Designing a minibinder against a TfoX N-terminal domain-containing protein

The target is a TfoX N-terminal domain-containing protein from unclassified Chloroflexota.

Target sequence: MPYNLNLAQRIREILGVRSGLIEKKMFGGVGFLINGNMSCGVLGNDLIVRVGPDRNVSALSQAFAMPFLAPGGKPMAGWVLVALEGLQNDQDLQRWVEQGNEYAQSLPEKK

Starting binder sequence: DFDEIEKLLKEVFKDPDNFPVMWIYYVIREAVESAKHMSEETADKQYRILYRKFSKYFKEQGLDGKKVKKILEKLYKIMKKIVKKKQ

The predicted pose of the binder on its target:
């Protein structure tokens, strides 16, 4: 499988059943969207989280958090990549997923 | 160049600040980084695999295959340039 299925399942368990939740699968990745806005996802063995521009600096100060890069190497503000090493505790994963959920829910619904 | 790739992705996807565009950005970035450490032959093989996987996915989603092909052709030129530059 092209992405970490165990990490994806752990995210599903945190998200549970909730209104507006959609899962989009691709080779090498999966995205979890709330009301049409991405909250988080799995890319290979890494977590991608949409924390939003206001939380960008504080999120990047966390261990194993890295900027998400556009194709040319430019950091994309509000997007964070978290290495699997920073996700060993379920509480750490939950805190990241909740940040993504909060930001996605703050955005206008996309339907 | 990368600006053109981003422009073309915005034409293909109505909502480029979302998944799957973030996934596509990740895959392109990984491919570009990998090309720095590949022979020309290995980079060609990687491109053919990537082309097939992207083409299949986007066809299943009903996206414009001609624009997707153009995106992948530009990626290939970038990867080839990187491989040649390290010589």
């Amino acid at each position: 499988m092209p992405y970490n299925l165990n990490l994806a399942q752990r995210i599903r368990e945190i998200l549970g059943v909730r209104s507006g939740l959609i899962e989009k699968k691709m080779f090498g990745g999966v995205g979890f969207l709330i009301n049409g806005n991405m909250s988080c996802g799995v890319l290979g063995n890494d977590l991608i989280v949409r924390v939003g521009p206001d939380r960008n600096v504080s999120a990047l100060s966390q261990a194993f958090a890295m900027p998400f890069l556009a194709p040319g190497g430019k950091p994309m503000a509000g997007w964070v990549l978290v290495a699997l090493e920073g996700l060993q505790n379920d509480q750490d994963l939950q805190r990241w997923v909740e940040q993504g959920n909060e930001y996605a829910q703050s955005l206008p619904e996309k339907k | 160049d990368f600006d053109e790739i981003e422009k073309l992705l915005k034409e293909v996807f109505k909502d480029p600040d979302n998944f799957p565009v973030m996934w596509i950005y990740y895959v392109i970035r990984e491919a570009v980084e990998s090309a720095k450490h590949m022979s020309e032959e290995t980079a060609d093989k990687q491109y053919r695999i990537l082309y097939r996987k992207f083409s299949k996915y986007f066809k299943e989603q009903g996206l414009d295959g001609k624009k997707v092909k153009k995106i992948l052709e530009k990626l290939y030129k970038i990867m080839k340039k990187i491989v040649k530059k390290k010589q």

Every structure and every effect on binding described here is computed rather than measured.

Q: The starting binder is our template. What happens when it receives Asn18→Tyr + Pro20→Phe + Met22→Phe?

A: The calculation strongly disfavors this candidate, and the template stays. In the template, Asn18 hydrogen-bonds to the backbone of target Gly36 and Met38, Pro20 touches target Met26, and Met22 rests against target Phe68, Met76 and Trp79. The candidate cannot be placed reliably, so crowding by the new rings is only a guess.

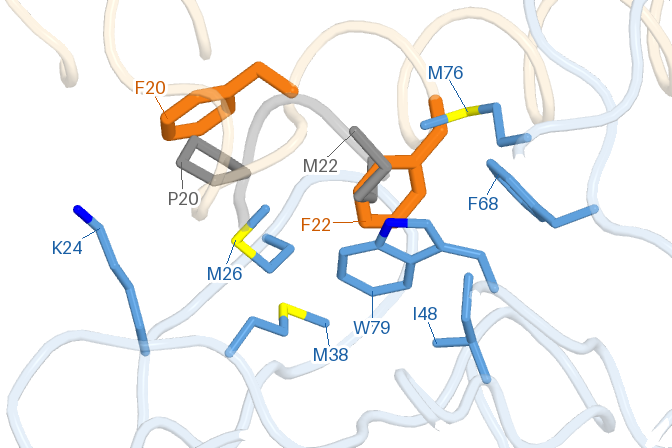
Met22→Phe and Pro20→Phe, with old side chains gray, new ones orange, and target residues including Met26, Phe68 and Trp79 blue. Here and below, any dashes link polar atoms that lie close in one sampled model; some don't hold up in repeat predictions, and the text doesn't count them.

Q: What about Asp17→Leu + Leu50→Ala + Tyr57→Glu?

A: Predicted affinity is about the same, so nothing is adopted. Binder position 17 trades a backbone hydrogen bond to target Arg50 for packing against target Trp79. Glu57 gains a hydrogen bond to the backbone of target Phe27, while Asn18 loses its bond to target Met38. Gains and losses may cancel.

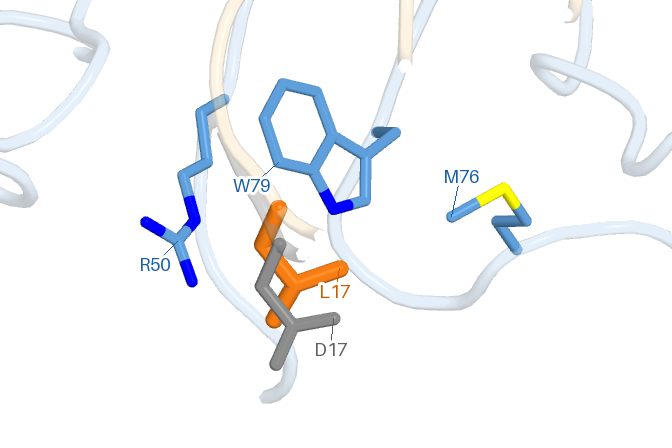
Asp17→Leu beside target Arg50, Met76 and Trp79.

Q: How does Asn18→Pro + Lys53→Tyr fare?

A: It underperforms badly in silico and is dropped, with no dependable bound structure. Proline cannot donate the hydrogen bonds that Asn18 offers the target backbone, and it constrains the loop. That may matter, but Lys53, which lies against target Phe27, changes too.

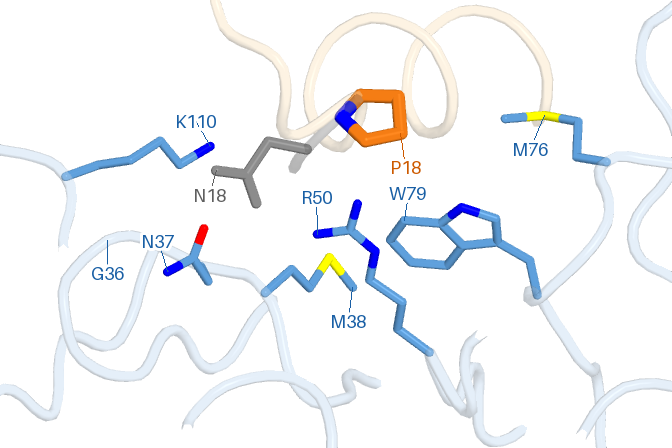
Asn18→Pro near target Gly36, Asn37 and Met38.

Q: What would you expect from Phe2→Trp + Asp17→Glu + Ile28→Val?

A: Predicted affinity is far lower, and the template stands. Its Phe2 and Ile28 both touch target Pro71, while Asp17 bonds to target Arg50. Each mutation is chemically conservative, yet together they leave the binder's position uncertain, with no new contacts to explain why.

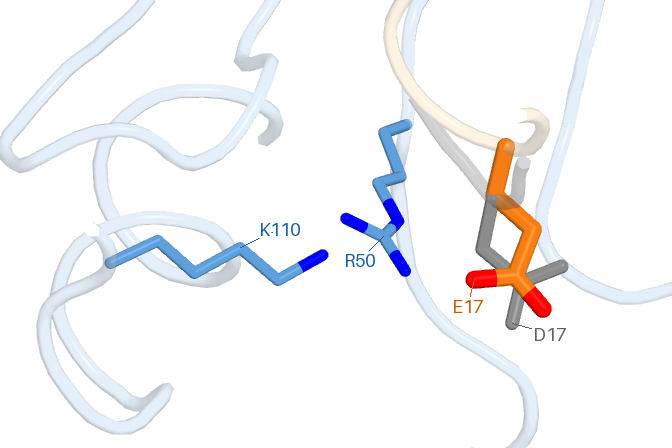
Asp17→Glu with target Arg50 and Lys110.

Q: And Glu6→Leu + Lys53→His?

A: The pair is predicted to weaken binding and is set aside. Leu6 still meets target Pro71, and His53 still meets target Phe27. Elsewhere, Asn18 loses its hydrogen bonds and Asp15 its packing against target Lys110, perhaps outweighing gains such as a bond from Arg29 to the backbone of target Leu69.

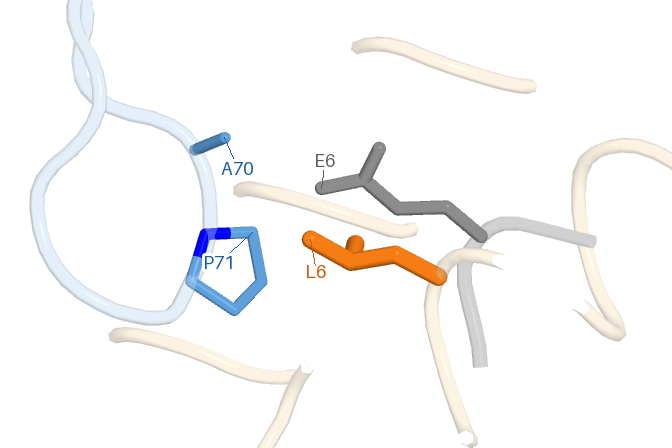
Glu6→Leu beside target Ala70 and Pro71.

Q: Where does Glu6→Asp + Asp15→Gln + Tyr25→Leu take us?

A: It is heavily disfavored by the calculation and goes no further. No trustworthy complex emerges. The mutations remove the charge that pairs Asp15 with target Lys110, shorten Glu6 beside target Pro71, and take away the ring covering target Phe68, Pro71 and Met76. Any of these could contribute.

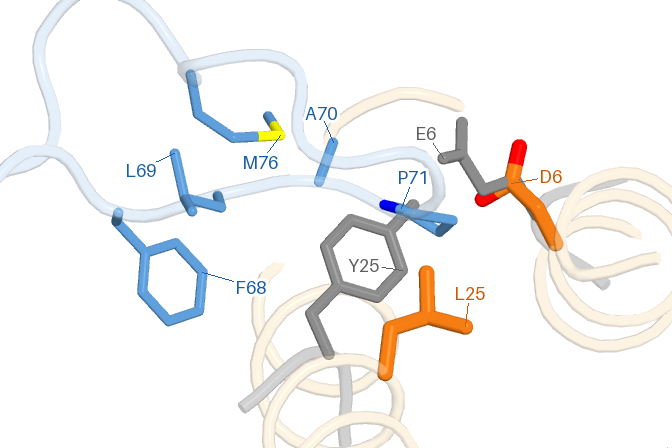
Tyr25→Leu and Glu6→Asp with target Phe68, Pro71 and Met76.

Q: What does Asp17→Gln + Phe19→Trp + Arg29→Thr do?

A: It roughly ties in silico, leaving the template in place. Gln17 preserves the backbone bond to target Arg50. The larger Trp19 keeps the old partners and adds target Gly29 and Leu33, but Thr29 only grazes target Leu69 and Pro71, where arginine packs. Here, broader contact at position 19 comes with no net predicted gain.

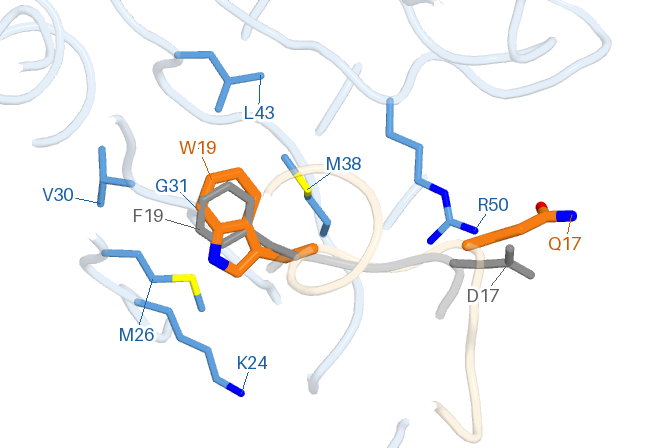
Phe19→Trp and Asp17→Gln with target Met26, Val30, Met38 and Arg50.

Q: Suppose the mutations are Glu6→Asp + Asp17→Met. What then?

A: Binding is predicted to weaken sharply, and neither is kept. The shorter Asp6 loses target Pro71. Met17 exchanges the bond to target Arg50 for nonpolar contact with target Met76 and Trp79, while neighboring Asn18 loses its hydrogen bonds. The new packing apparently cannot cover the losses.

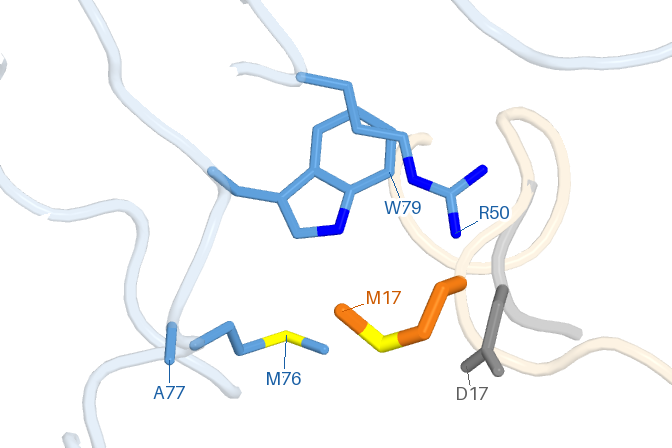
Asp17→Met near target Arg50, Met76 and Trp79.

Q: How about Phe2→Leu + Phe19→Met + Tyr26→Asn?

A: This candidate falls far below the template in silico and is discarded. Its placement is unresolved, but it gives up aromatic rings that meet target Pro71, the strands around target Val30, and target Leu43 and Phe68, respectively. Lost nonpolar surface is a plausible cause.

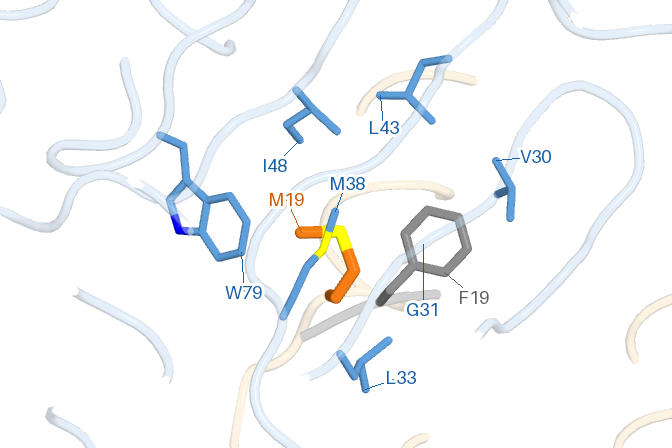
Phe19→Met, laid onto the template's pose, with target Val30, Met38 and Leu43.

Q: What follows from Phe19→Leu + Trp23→Val?

A: Predicted affinity is higher, and this becomes the template. Leu19 keeps most of phenylalanine's partners, losing target Leu43 but adding target Lys25 and Gly29. Val23 gives up tryptophan's contacts with target Phe27 and Leu43 and sits against target Met26 and Gly28. Binder Tyr26 gains a hydrogen bond to the backbone of target Leu43, although Asp17 and Asn18 lose backbone bonds. The smaller pair may seat the helix better on the target's strands.

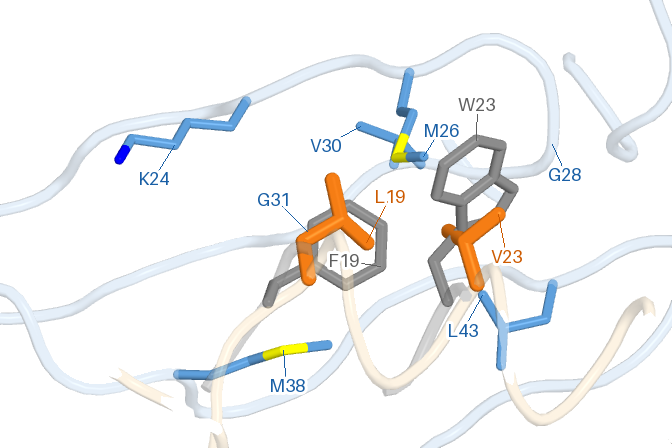
Phe19→Leu and Trp23→Val with target Lys24, Met26, Gly28 and Val30.

Q: On this template, what does Phe2→Tyr + Arg29→Gln + Lys53→Glu bring?

A: The calculation favors it, and all three mutations carry forward. Tyr2 retains target Pro71 and Gly72, and Glu53 retains target Phe27. Gln29 hydrogen-bonds to the target backbone at Leu69, whereas arginine bonds at Pro71. Less positive charge may suit this lysine-bearing site, but the contacts alone do not explain the gain.

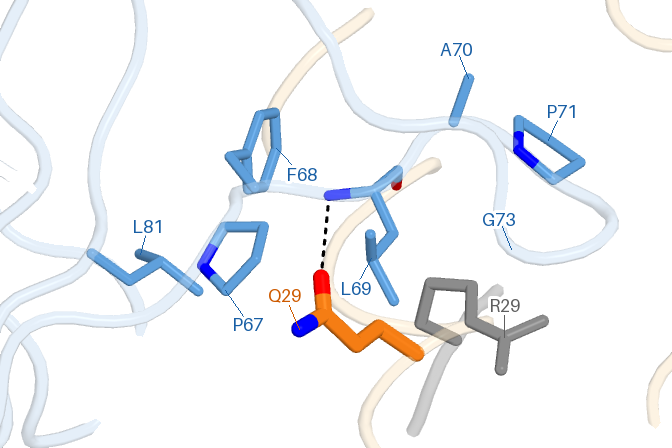
Arg29→Gln beside target Leu69, Ala70 and Pro71.

Q: What is your guess for Leu19→Phe + Met22→Arg + Tyr26→Trp?

A: Predicted affinity is much lower, with no credible binding arrangement, so the template holds. Met22 sits among target Met38, Ile48, Phe68 and Trp79, probably a poor home for arginine's charge. Tryptophan also lacks the hydroxyl of Tyr26, a residue that hydrogen-bonds to target Asp46 and the Leu43 backbone.

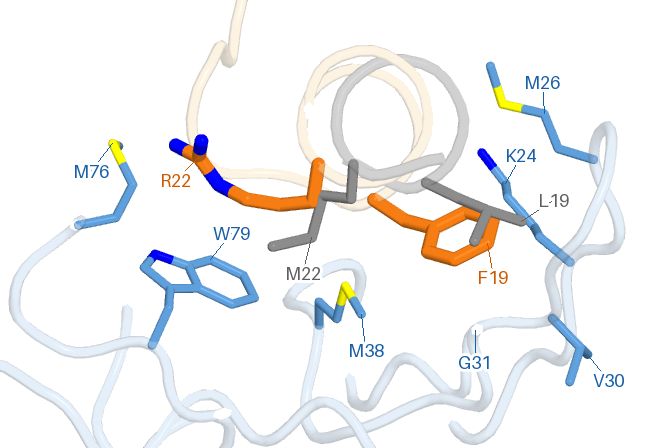
Leu19→Phe and Met22→Arg with target Met26, Met38 and Trp79.

Q: And Tyr2→Trp + Pro16→Asn + Tyr26→Met?

A: The set is strongly disfavored by the calculation and left behind. Methionine cannot reproduce the hydrogen bonds of Tyr26, which makes it a suspect. However, Tyr2 lies against target Pro71 and Gly72, Pro16 brushes target Met76, and the new complex is too uncertain to assign blame.

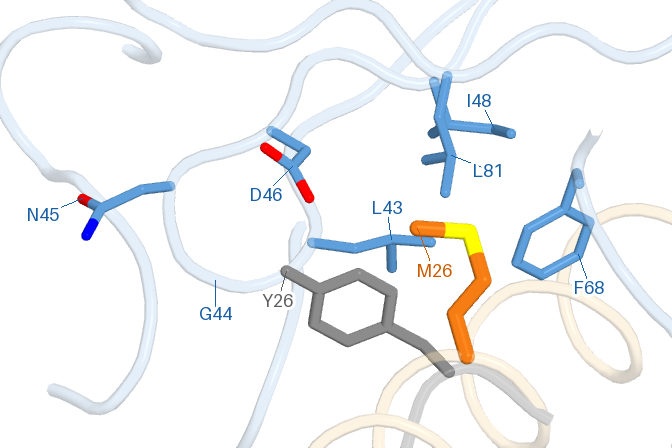
Tyr26→Met, laid onto the template's pose, with target Leu43, Asp46 and Phe68.

Q: How does Met22→Ile + Gln61→Glu compare?

A: It underperforms by a wide margin in silico and is not retained. Ile22 stays in the same hydrophobic patch, exchanging target Ile48 for Met76, and binder position 61 makes no lasting contact either way. Glu6 and Asp17 lose packing while other contacts appear. These shifts do not clearly explain so large a drop.

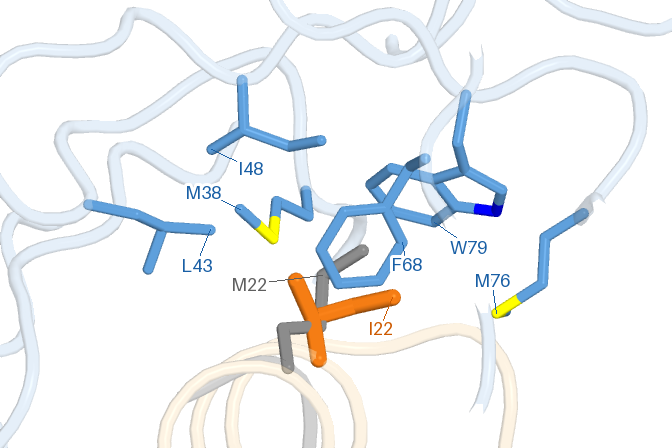
Met22→Ile among target Met38, Phe68, Met76 and Trp79.

Q: What comes of Asp3→Leu + Leu19→Gln?

A: The pair is predicted to weaken binding greatly, and the template remains. Leu3 cannot form the salt bridge that Asp3 makes with target Lys74, and Gln19 brings a polar amide where leucine meets target Met26 and Val30. Either could hurt, though no reliable structure shows how.

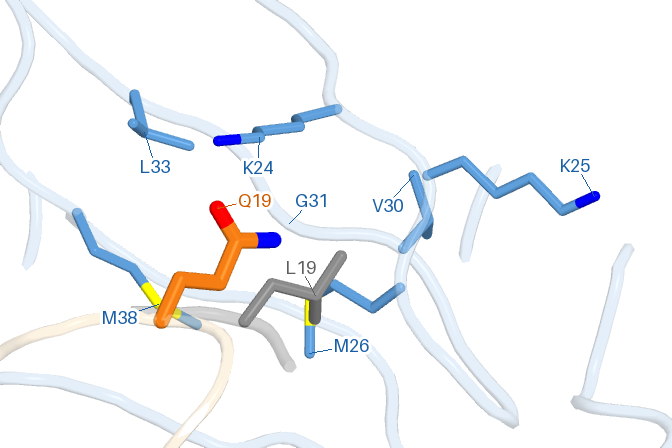
Leu19→Gln near target Lys24, Met26 and Val30.

Q: What about Ile5→Leu + Asp17→Asn + His37→Tyr?

A: This candidate outperforms the template in silico and replaces it. Asn17 loses the salt bridge to target Arg50 but still packs against it and hydrogen-bonds to target Trp79. Leu5 lets go of target Pro71, and binder position 37 remains without a steady partner. Meanwhile Leu19 gains target Gly31 and Met38, and Met22 gains target Met76, suggesting better central packing that no single mutation can claim.

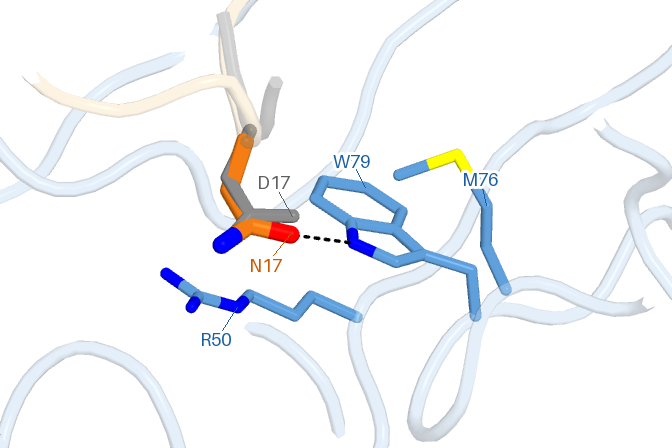
Asp17→Asn beside target Arg50, Met76 and Trp79.

Q: Where does Met22→Ile + Tyr25→Ile + Ile28→Leu land?

A: Its predicted affinity is far lower, so it is dropped. Ile22 loses target Leu43 and Met76, Ile25 loses target Ala70, and Leu28 leaves target Pro71. Even Leu19 loses target Met26, Gly29 and Val30, which suggests a poorer fit along the helix.

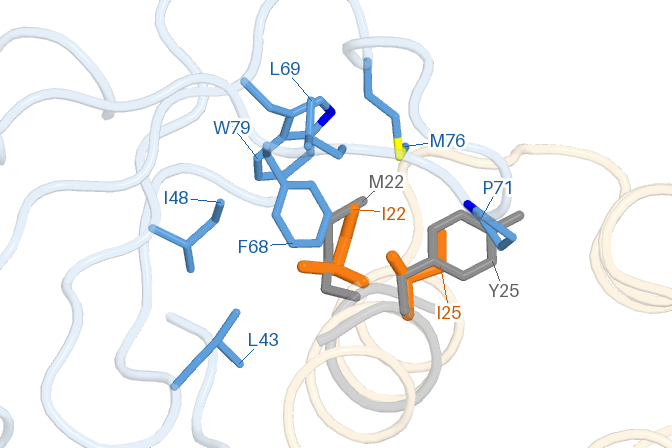
Met22→Ile and Tyr25→Ile with target Leu43, Phe68, Pro71 and Met76.

Q: What happens with Tyr25→Ile + Tyr57→Met?

A: The calculation strongly disfavors it, and the template is unchanged. Met57 still touches target Met26, but Ile25 misses target Ala70 and Met76, and Tyr2 leaves target Pro71 and Gly72. Isoleucine may span this target loop less well than a broad ring, although its effect is not isolated.

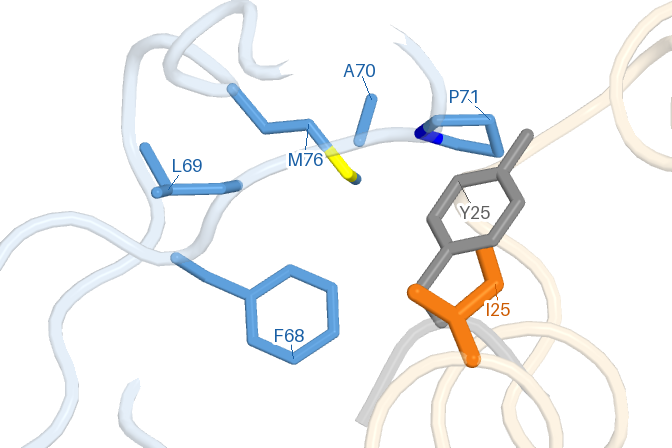
Tyr25→Ile beside target Phe68, Ala70, Pro71 and Met76.

Q: And Met22→Ile + Lys36→Pro?

A: Predicted binding is essentially unchanged, and the template stays. Ile22 loses target Met38 but keeps target Leu43, Phe68, Met76 and Trp79. Binder position 36 has no steady contact before or after. Isoleucine can therefore be tolerated at position 22, and the earlier drops probably depend on the accompanying mutations or the template.

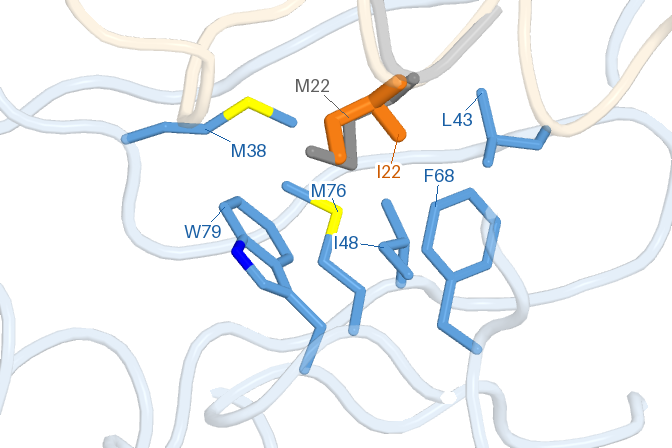
Met22→Ile among target Met38, Leu43, Phe68 and Trp79.

The best design carries Phe2→Tyr + Ile5→Leu + Asp17→Asn + Phe19→Leu + Trp23→Val + Arg29→Gln + His37→Tyr + Lys53→Glu. Its interface is confidently modelled, and it far outperforms the start in silico.

Final binder sequence: DYDELEKLLKEVFKDPNNLPVMVIYYVIQEAVESAKYMSEETADKQYRILYREFSKYFKEQGLDGKKVKKILEKLYKIMKKIVKKKQ

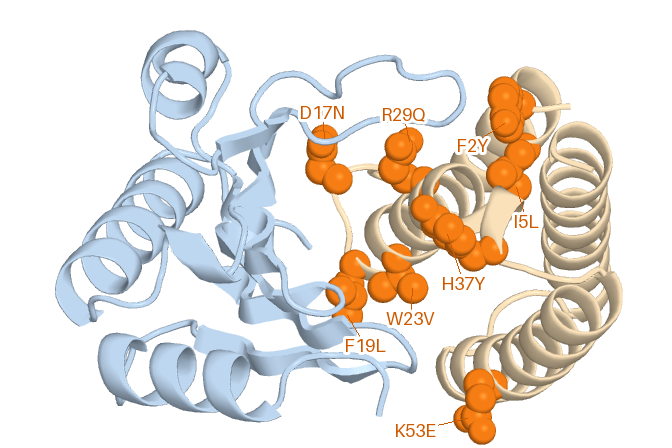
The final complex, with the target pale blue, the binder pale orange, and side chains that differ from the start as orange spheres.

What, then, does this target want? The predictions favor a largely nonpolar face on the binder's second helix. Compact Leu19 and Val23, favored as a pair, lie around target Met26 and its nearby glycines. Hydrophobic Met22 meets target Met38, Phe68 and Trp79. The ring of Tyr25 covers the target loop from Phe68 to Met76, while Tyr26 combines packing with hydrogen bonds to target Asp46 and the Leu43 backbone.

Around that core, the favored design sets Tyr2 and Ile28 against target Pro71, the amide of Asn17 beside target Trp79, and acidic Glu6 and Asp15 opposite target Lys74 and Lys110. Its third helix covers target Met26 and Phe27.

The predictions disfavor candidates with glutamine at binder position 19, arginine or phenylalanine at 22, or replacements for Glu6, Asn18, Tyr25 or Tyr26. Because those mutations always come with others, treat them as risks to avoid rather than proven individual causes.